# A helical minibinder against 6-carboxy-5,6,7,8-tetrahydropterin synthase

The surface that the binder covers on bacterial 6-carboxy-5,6,7,8-tetrahydropterin synthase consists of two strands, the loops beside them and the edge of a helix. The binder, an 88-residue miniprotein, meets it with its third and fourth helices.

Target sequence: MAQRFVLKTLLDFASAHSLRGYPGDCAKLHGHNWKIEVQVRGEKLNEIGMVIDFKEIKRHAKEVIKELDHSFLNDHEHFQEVNPTAENIAVYLFDEINKRISTDAVAMHSITVWENDRNCVTYSND

Starting design: GIEEALALLAQETEEGKEEFLKLLLKRVKEGKISEKQFERLQSAFVKFIFKFYDKNYDKDDKEKLGKKRDEAFGKWNKIYDEFIKVNQ

A model of the two together, with the target as the first chain:
């Protein structure tokens, strides 16, 4: 029987950003307490019955998030090329965490970025 | 120059923050702040706000800390509005 597990863990970080735009760049400085849902998938359980330890998911995600936490996102090298929108933050987190976590048995499923209690973006590339 | 403004932030005090905002507004109204200088001051202000507010408020009360930062960013945004007005 084919099976698939999707593991979800929640992290957060705080940052400020401004969004460069046209016409009339009203790039007001905004602060967010971002909530991040990290979803990882796998089809096989290890000897203990886990796809991957949640502590390992959190460790890899925190390494990436540490670069963004308590910062002005626009100063980050990546976000000098693209606006630090919730969408672009989600893509960045997905790609960077996937580089660290990916194996034959484990892959990123999705990243969800909440900019506030009401609005979020989910990114996946399958 | 902007070095005087940066020195006010380096004091890491509420008074330094207020003097920074006053000085910056004055310079902006006088047309003495370039776009590049304004960007540098914005980066410095954000770094100051995160550092100073973490030291002076409960780091575990993230919502209250966020609201305090939003208040400070609001003051910056009023100066940004003036900067845009002067440079149109």
């Amino acid at each position: 029987m084919a099976q698939r597990f999707v593991l979800k863990t929640l992290l957060d970080f705080a940052s400020a950003h401004s969004l460069r735009g046209y016409p009339g760049d009203c790039a007001k400085l905004h602060g967010h307490n971002w909530k991040i849902e990290v979803q990882v998938r796998g089809e096989k359980l290890n000897e203990i019955g886990m796809v991957i330890d949640f502590k390992e998911i959190k460790r890899h995600a925190k390494e990436v998030i540490k670069e963004l936490d308590h910062s002005f996102l626009n100063d980050h090298e990546h976000f000098q090329e693209v606006n630090p929108t919730a969408e672009n933050i989600a893509v960045y987190l997905f790609d960077e965490i996937n580089k660290r976590i990916s194996t034959d048995a484990v892959a990123m499923h999705s990243i969800t970025v909440w900019e506030n209690d009401r609005n979020c973006v989910t990114y996946s590339n399958d | 120059g902007i070095e005087e403004a940066l020195a006010l932030l380096a004091q890491e005090t509420e008074e330094g923050k207020e003097e920074f905002l006053k000085l910056l507004l004055k310079r902006v109204k006088e047309g003495k702040i370039s776009e590049k200088q304004f960007e540098r001051l914005q980066s410095a202000f954000v770094k100051f706000i995160f550092k100073f507010y973490d030291k002076n408020y409960d780091k575990d009360d993230k919502e209250k800390l966020g609201k305090k930062r939003d208040e400070a960013f609001g003051k910056w945004n009023k100066i940004y509005d003036e900067f845009i007005k002067v440079n149109q």

At the start, binder helix 3 lays Val46 and Phe50 across a patch that includes target Ala16, His70 and Phe72. Binder helix 4 sets Phe73, Trp76 and Asn77 around target Leu29. All structures and effects come from computing and comparing modelled interfaces, not from measurement. Every edit is to the binder, and each mutant is made from the best design so far.

## Helix 4 along the target strands and adjoining loop

Arg69Tyr with Phe73Gln is predicted to render the binder far less potent at binding the target. Position 69 loses its hydrogen bond to target Asn33, while Gln73 gains one to the backbone of target Gly31 but leaves target Ala16. A polar amide may suit this nonpolar patch poorly, although either edit could be responsible.

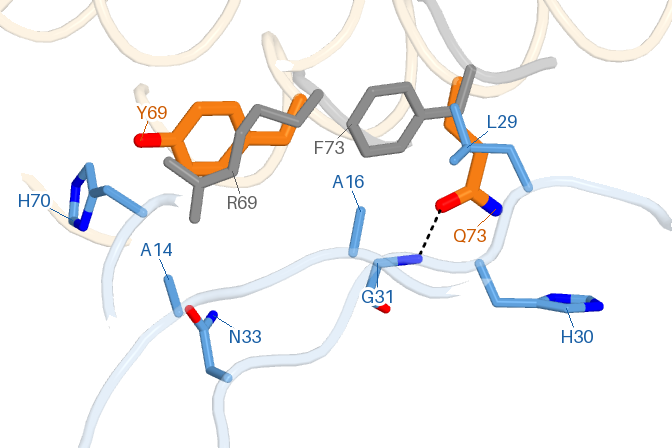
Phe73Gln and Arg69Tyr near target Ala16, Leu29, Gly31 and Asn33, with old side chains gray, new ones orange and target residues blue. The close-ups each come from a single predicted structure, whose polar contacts are dashed; the discussion ignores those that don't recur across predictions.

In the computational screen, Asp70Ile with Phe73Met is predicted to weaken binding greatly. Position 70 only grazes target Gly31 in either form, and Met73 reaches the same target residues as the phenylalanine. The contacts do not explain the loss, though a flat, rigid ring may fit better than a flexible chain.

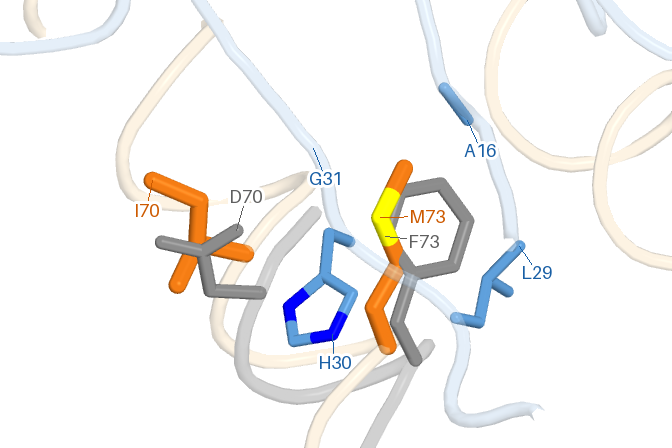
Phe73Met and Asp70Ile beside target Ala16, Leu29, His30 and Gly31.

The mutant carrying Asn77Glu and Tyr80Lys is modelled as looser than the starting design. Glu77 keeps the hydrogen bond to the backbone of target Leu29 but no longer rests against that residue. Lys80 gives up nearly all of the tyrosine's hold on the target loop from Asp25 to Lys28, and binder Asp81 loses its salt bridge to target Lys28.

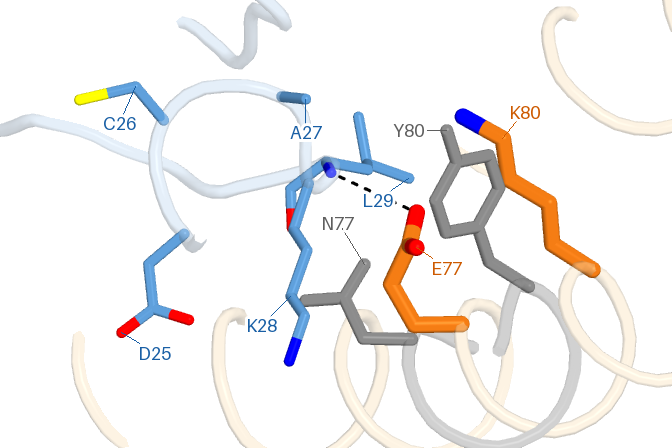
Asn77Glu and Tyr80Lys along the target from Asp25 to Leu29.

When it comes to Asp81Glu, predicted binding stays about where it was. The longer acid preserves the salt bridge with target Lys28 and adds packing against it, suggesting that either length serves. The starting design remains the best so far.

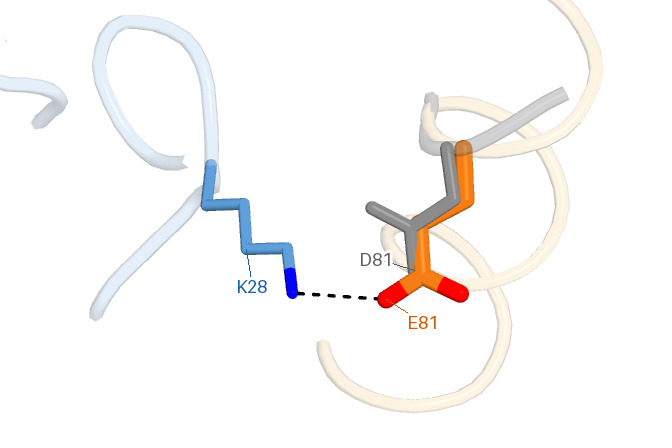
Asp81Glu opposite target Lys28.

## Both helices around target Cys26 and Phe72

Should the binder carry Gln42Glu and Tyr80Leu, its affinity is expected to rise. Glu42 lies against target Phe72 as the glutamine did. Leu80 keeps contact with target Lys28 but forfeits the hydrogen bonds to the backbone of target Asp25 and Ala27. These contacts offer no clear reason for the gain. Both edits are carried forward.

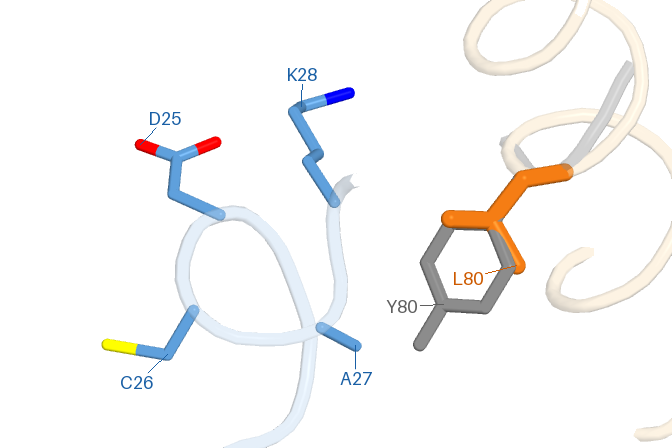
Tyr80Leu beside target Asp25, Cys26, Ala27 and Lys28.

Together, Glu42Asn, Phe50Leu and Leu80Val are predicted to make binding much weaker than in the best design so far. Leu50 retains target Ser15 and His70 but trades target Ala14 for Ser71, while Asn42 and Val80 both gain neighbours. Smaller side chains may fill the space less well despite these contacts, but no single edit can be blamed.

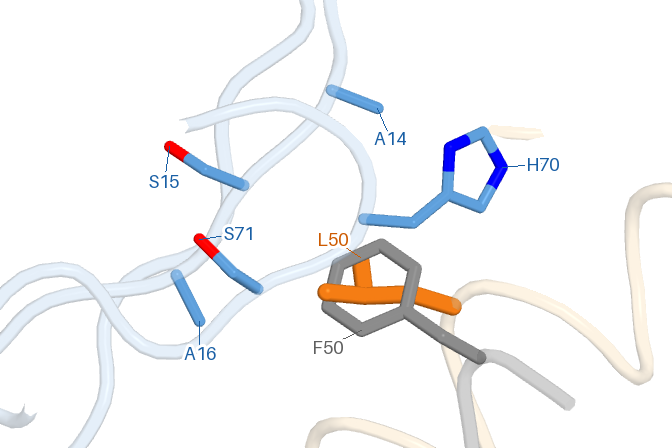
Phe50Leu among target Ala14, Ser15, Ala16, His70 and Ser71.

Glu39Leu is predicted to strengthen binding. The glutamate has no lasting contact with the target, whereas the leucine settles against target Gly24 and Cys26, and binder Phe38 and Leu80 also meet that cysteine. A nonpolar side chain probably helps close a small hydrophobic cluster around the loop. The edit is kept.

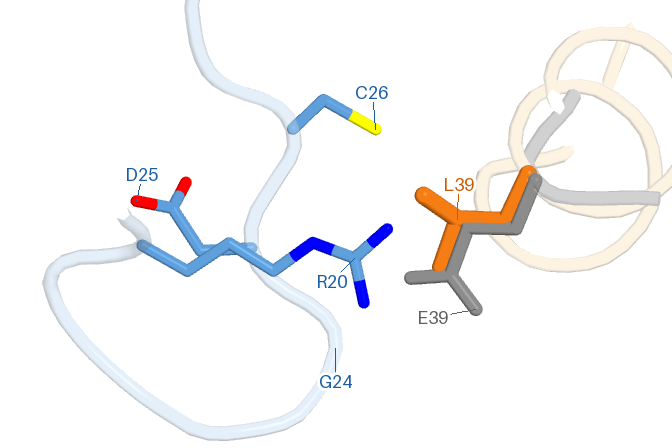
Glu39Leu near target Arg20, Gly24, Asp25 and Cys26.

Glu35Leu gives a mutant that is probably indistinguishable in computed binding from the best design so far. Both side chains touch target Cys26, where binder Phe83 now takes the place of binder Phe38. The exchange appears even, and the edit is not retained.

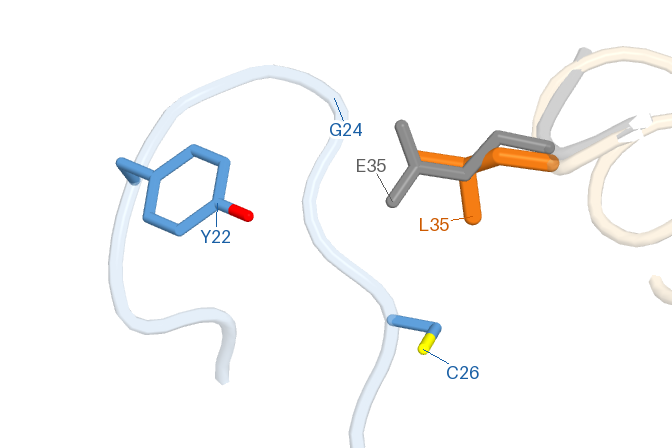
Glu35Leu near target Tyr22, Gly24 and Cys26.

With Leu39Glu, Trp76Phe and Leu80Glu, predicted binding gets worse. Phe76 still touches target Leu29, but the leucines' packing around target Cys26 disappears. Glu80 forms a salt bridge with target Arg20 instead, which apparently cannot repay the lost nonpolar contact.

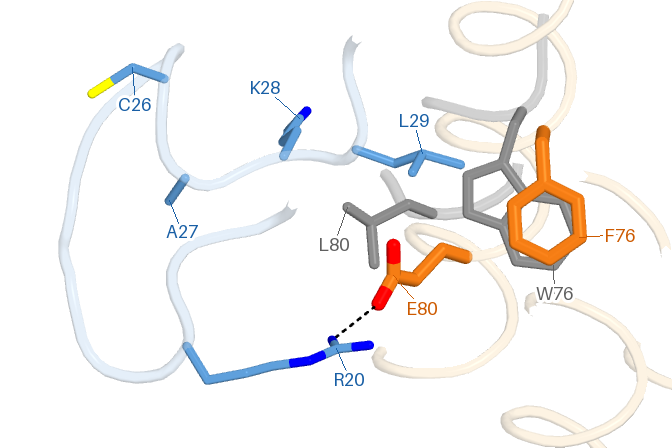
Leu80Glu and Trp76Phe with target Arg20, Cys26, Lys28 and Leu29.

## Polar positions around the interface

If the binder carries Lys64Ala, its computed affinity holds roughly steady. Neither side chain at this helix 4 position engages the target consistently, which probably explains the indifference. The lysine stays.

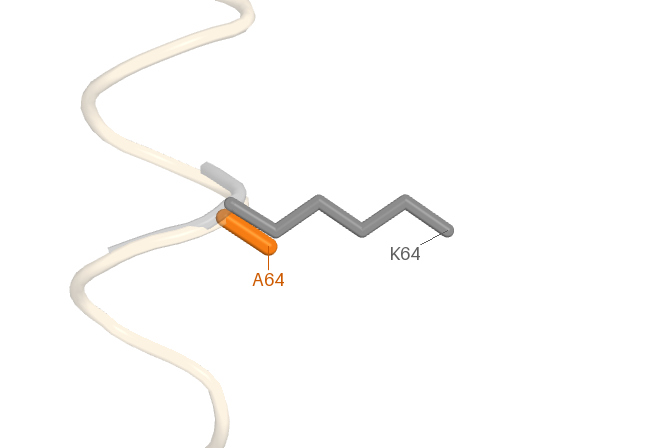
Lys64Ala, with no target residue close enough to be drawn.

Glu42Gln with Asp54Arg is expected to leave the binder less potent at binding. In the best design so far, Glu42 forms a salt bridge with target Arg20; the neutral glutamine keeps only its contact with target Phe72. Arg54 leans on target His70 without the aspartate's hydrogen bond. Either lost polar interaction could matter.

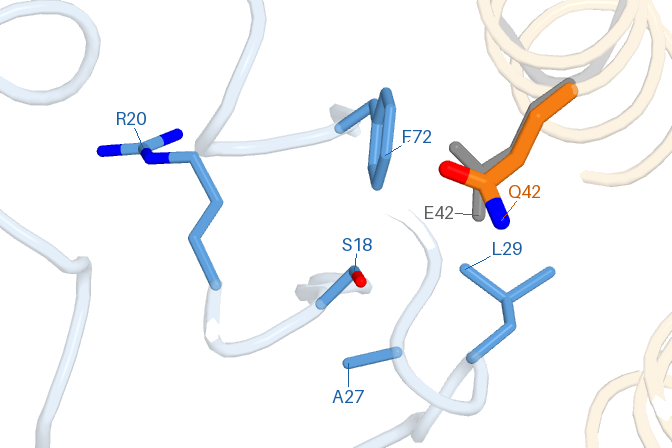
Glu42Gln near target Ser18, Arg20, Leu29 and Phe72.

In the screen, Ser43Lys is predicted to weaken binding. The serine's hydrogen bond to target Asp75 becomes a salt bridge, with added packing on target Phe72 and Asp75. The contacts alone would suggest a gain, so the cost may lie in confining a long, charged side chain where a small one fits.

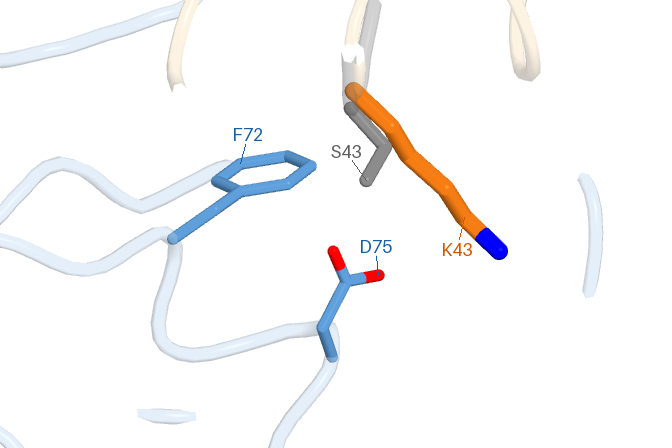
Ser43Lys beside target Phe72 and Asp75.

## From the target's Cys26 loop to its Gly31 strand

The combination of Val46Met, Asp70Ser and Leu80Tyr is modelled as looser than the best design so far. Met46 keeps target Leu29 and Phe72 but loses target Ala16, Ser70 makes no stable contact, and Tyr80 covers the same loop residues as leucine. The compact valine may fit the central patch better, though its effect is not isolated.

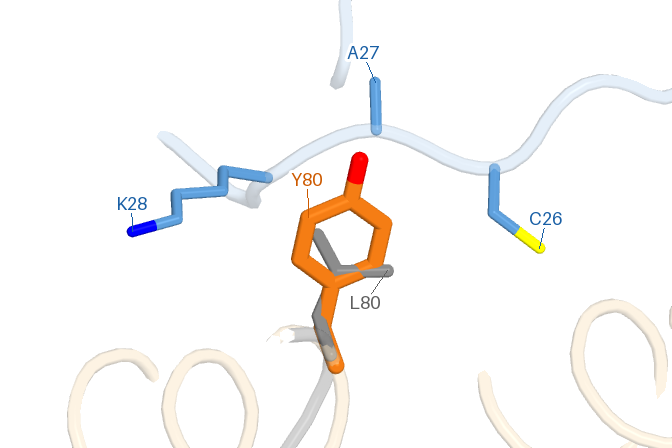
Leu80Tyr against target Cys26, Ala27 and Lys28.

As for Glu35Leu with Tyr53Phe, predicted binding is essentially unchanged. Leu35 again touches target Cys26 as the glutamate does, and neither ring at position 53 has a steady partner on the target. The pair is not carried forward.

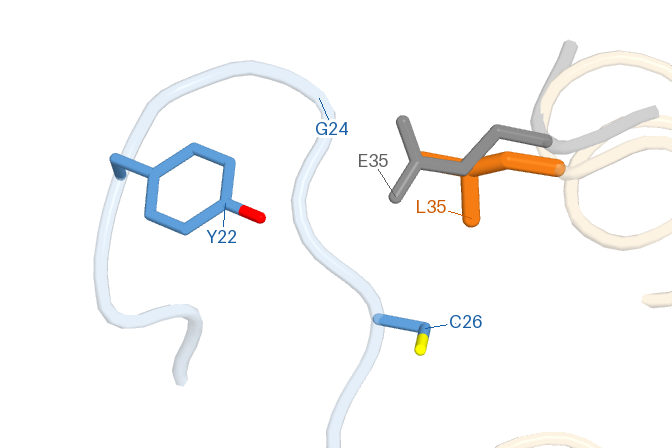
Glu35Leu beside target Tyr22, Gly24 and Cys26.

Should the binder take Asp70Asn and Leu80Tyr, its affinity is expected to fall. Asn70 gains hydrogen bonds to target His30 and the backbone of target Gly31. However, Tyr80 keeps only target Cys26, and binder Phe38 and Leu39 lose their packing on that loop. The bulkier ring may disturb the cluster that leucine accommodates.

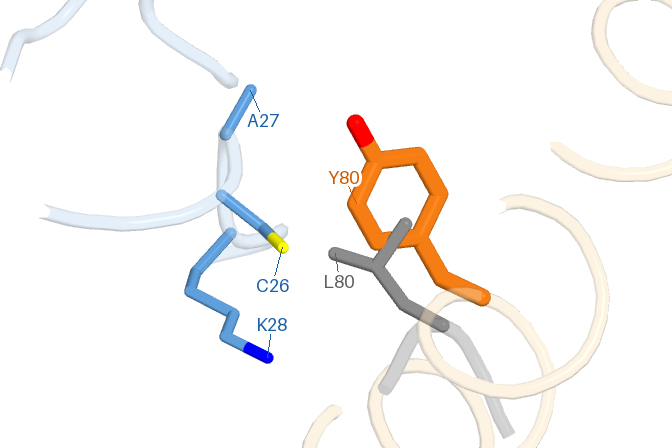
Leu80Tyr beside the target loop residues Cys26, Ala27 and Lys28.

Lys62Leu, Arg69Ser and Leu80Tyr together are predicted to render binding far weaker. Leu62 retains the backbone hydrogen bond with target Asn33 but cannot form the salt bridge to target Asp12, and Ser69 falls out of contact. Tyr80 loses target Cys26. Losses at both ends of helix 4 may add up.

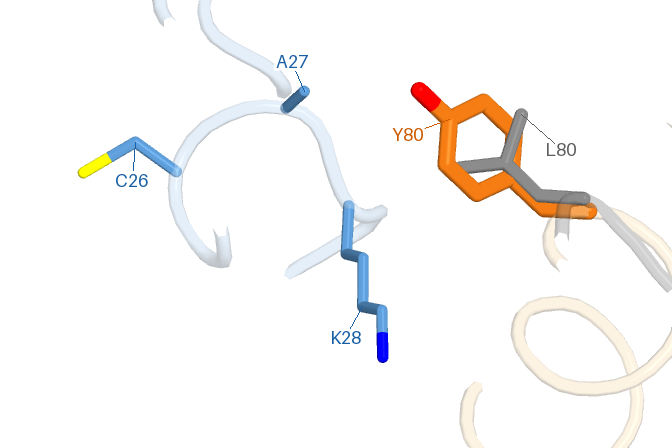
Leu80Tyr with target Cys26, Ala27 and Lys28.

In the screen, the combination of Glu35Leu, Gln37Glu and Arg69Met is predicted to strengthen binding. Met69 exchanges the hydrogen bond to target Asn33 for packing on target Gly31 and His32. Elsewhere, binder Lys47 pairs with target Asp75 and binder Leu65 meets target Ala14. Since Glu35Leu alone is neutral and position 37 has no persistent target contact, methionine lying along the strand is a plausible cause, but it is not tested separately. All three edits are kept.

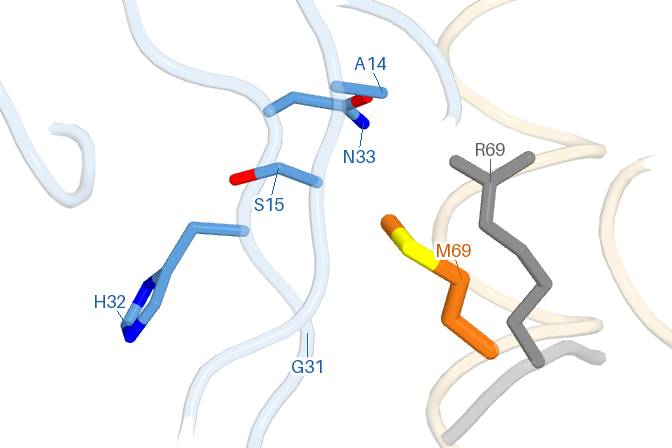
Arg69Met near target Ala14, Gly31, His32 and Asn33.

The mutant with Leu35Lys and Phe73Tyr is computed to bind more loosely than the best design so far. Lys35 leaves target Cys26, while Tyr73 keeps the phenylalanine's neighbours. The contacts of binder Lys47 with target Asp75 and binder Leu65 with target Ala14 also vanish. Either the lost loop packing or a poorly accommodated hydroxyl could contribute, and neither edit is kept.

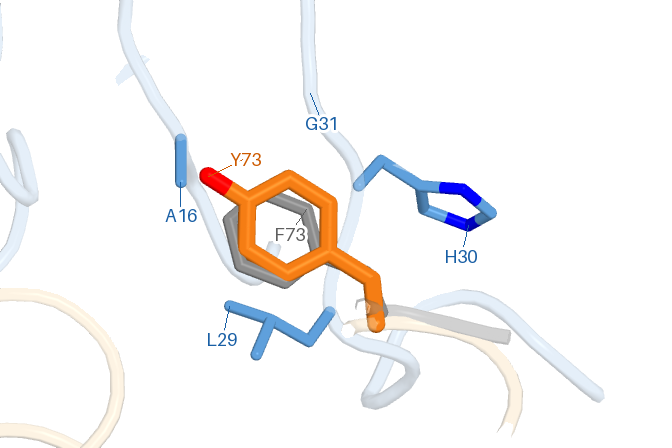
Phe73Tyr over target Ala16, Leu29, His30 and Gly31.

## The interface as a whole

The best design overall carries Glu35Leu, Gln37Glu, Glu39Leu, Gln42Glu, Arg69Met and Tyr80Leu. Its interface is modelled with confidence, and its predicted binding is far better than that of the starting design.

Final design: GIEEALALLAQETEEGKEEFLKLLLKRVKEGKISLKEFLRLESAFVKFIFKFYDKNYDKDDKEKLGKKMDEAFGKWNKILDEFIKVNQ

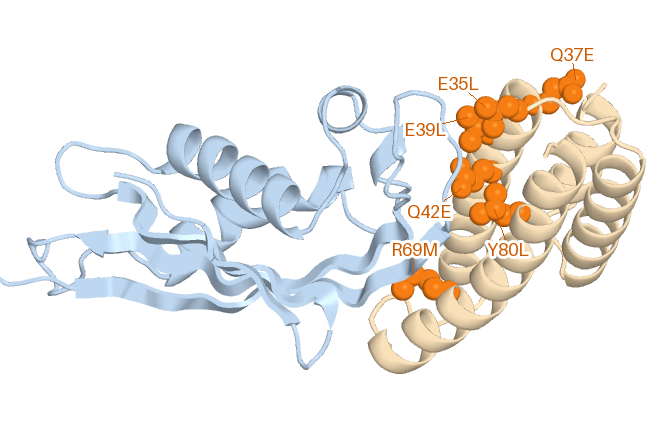
The final complex, with the target pale blue, the binder pale orange and side chains that differ from the start as orange spheres.

The predictions favor a nonpolar centre, with binder Val46, Phe50, Phe73 and Trp76 covering the region around target Ala16 and Leu29. Every mutant altering these positions fares worse, although each also carries other edits. At the target's Cys26 loop they favor leucine at binder positions 39 and 80, with Leu39 the only gain traced to a single edit. Methionine at binder position 69 appears to suit the strand at target Gly31 and His32.

Around this centre, the favored design pairs binder Glu42, Lys47, Lys62 and an acid at 81 with target Arg20, Asp75, Asp12 and Lys28, respectively. It also keeps hydrogen bonds from binder Ser43, Asp54 and Asn77. The predictions argue against glutamate at binder position 39 and lysine at 43 and, less directly, against a charged residue or tyrosine at 80 and the replacements tried for Phe73. An added hydrogen bond or salt bridge does not appear to compensate for disturbed packing on this surface.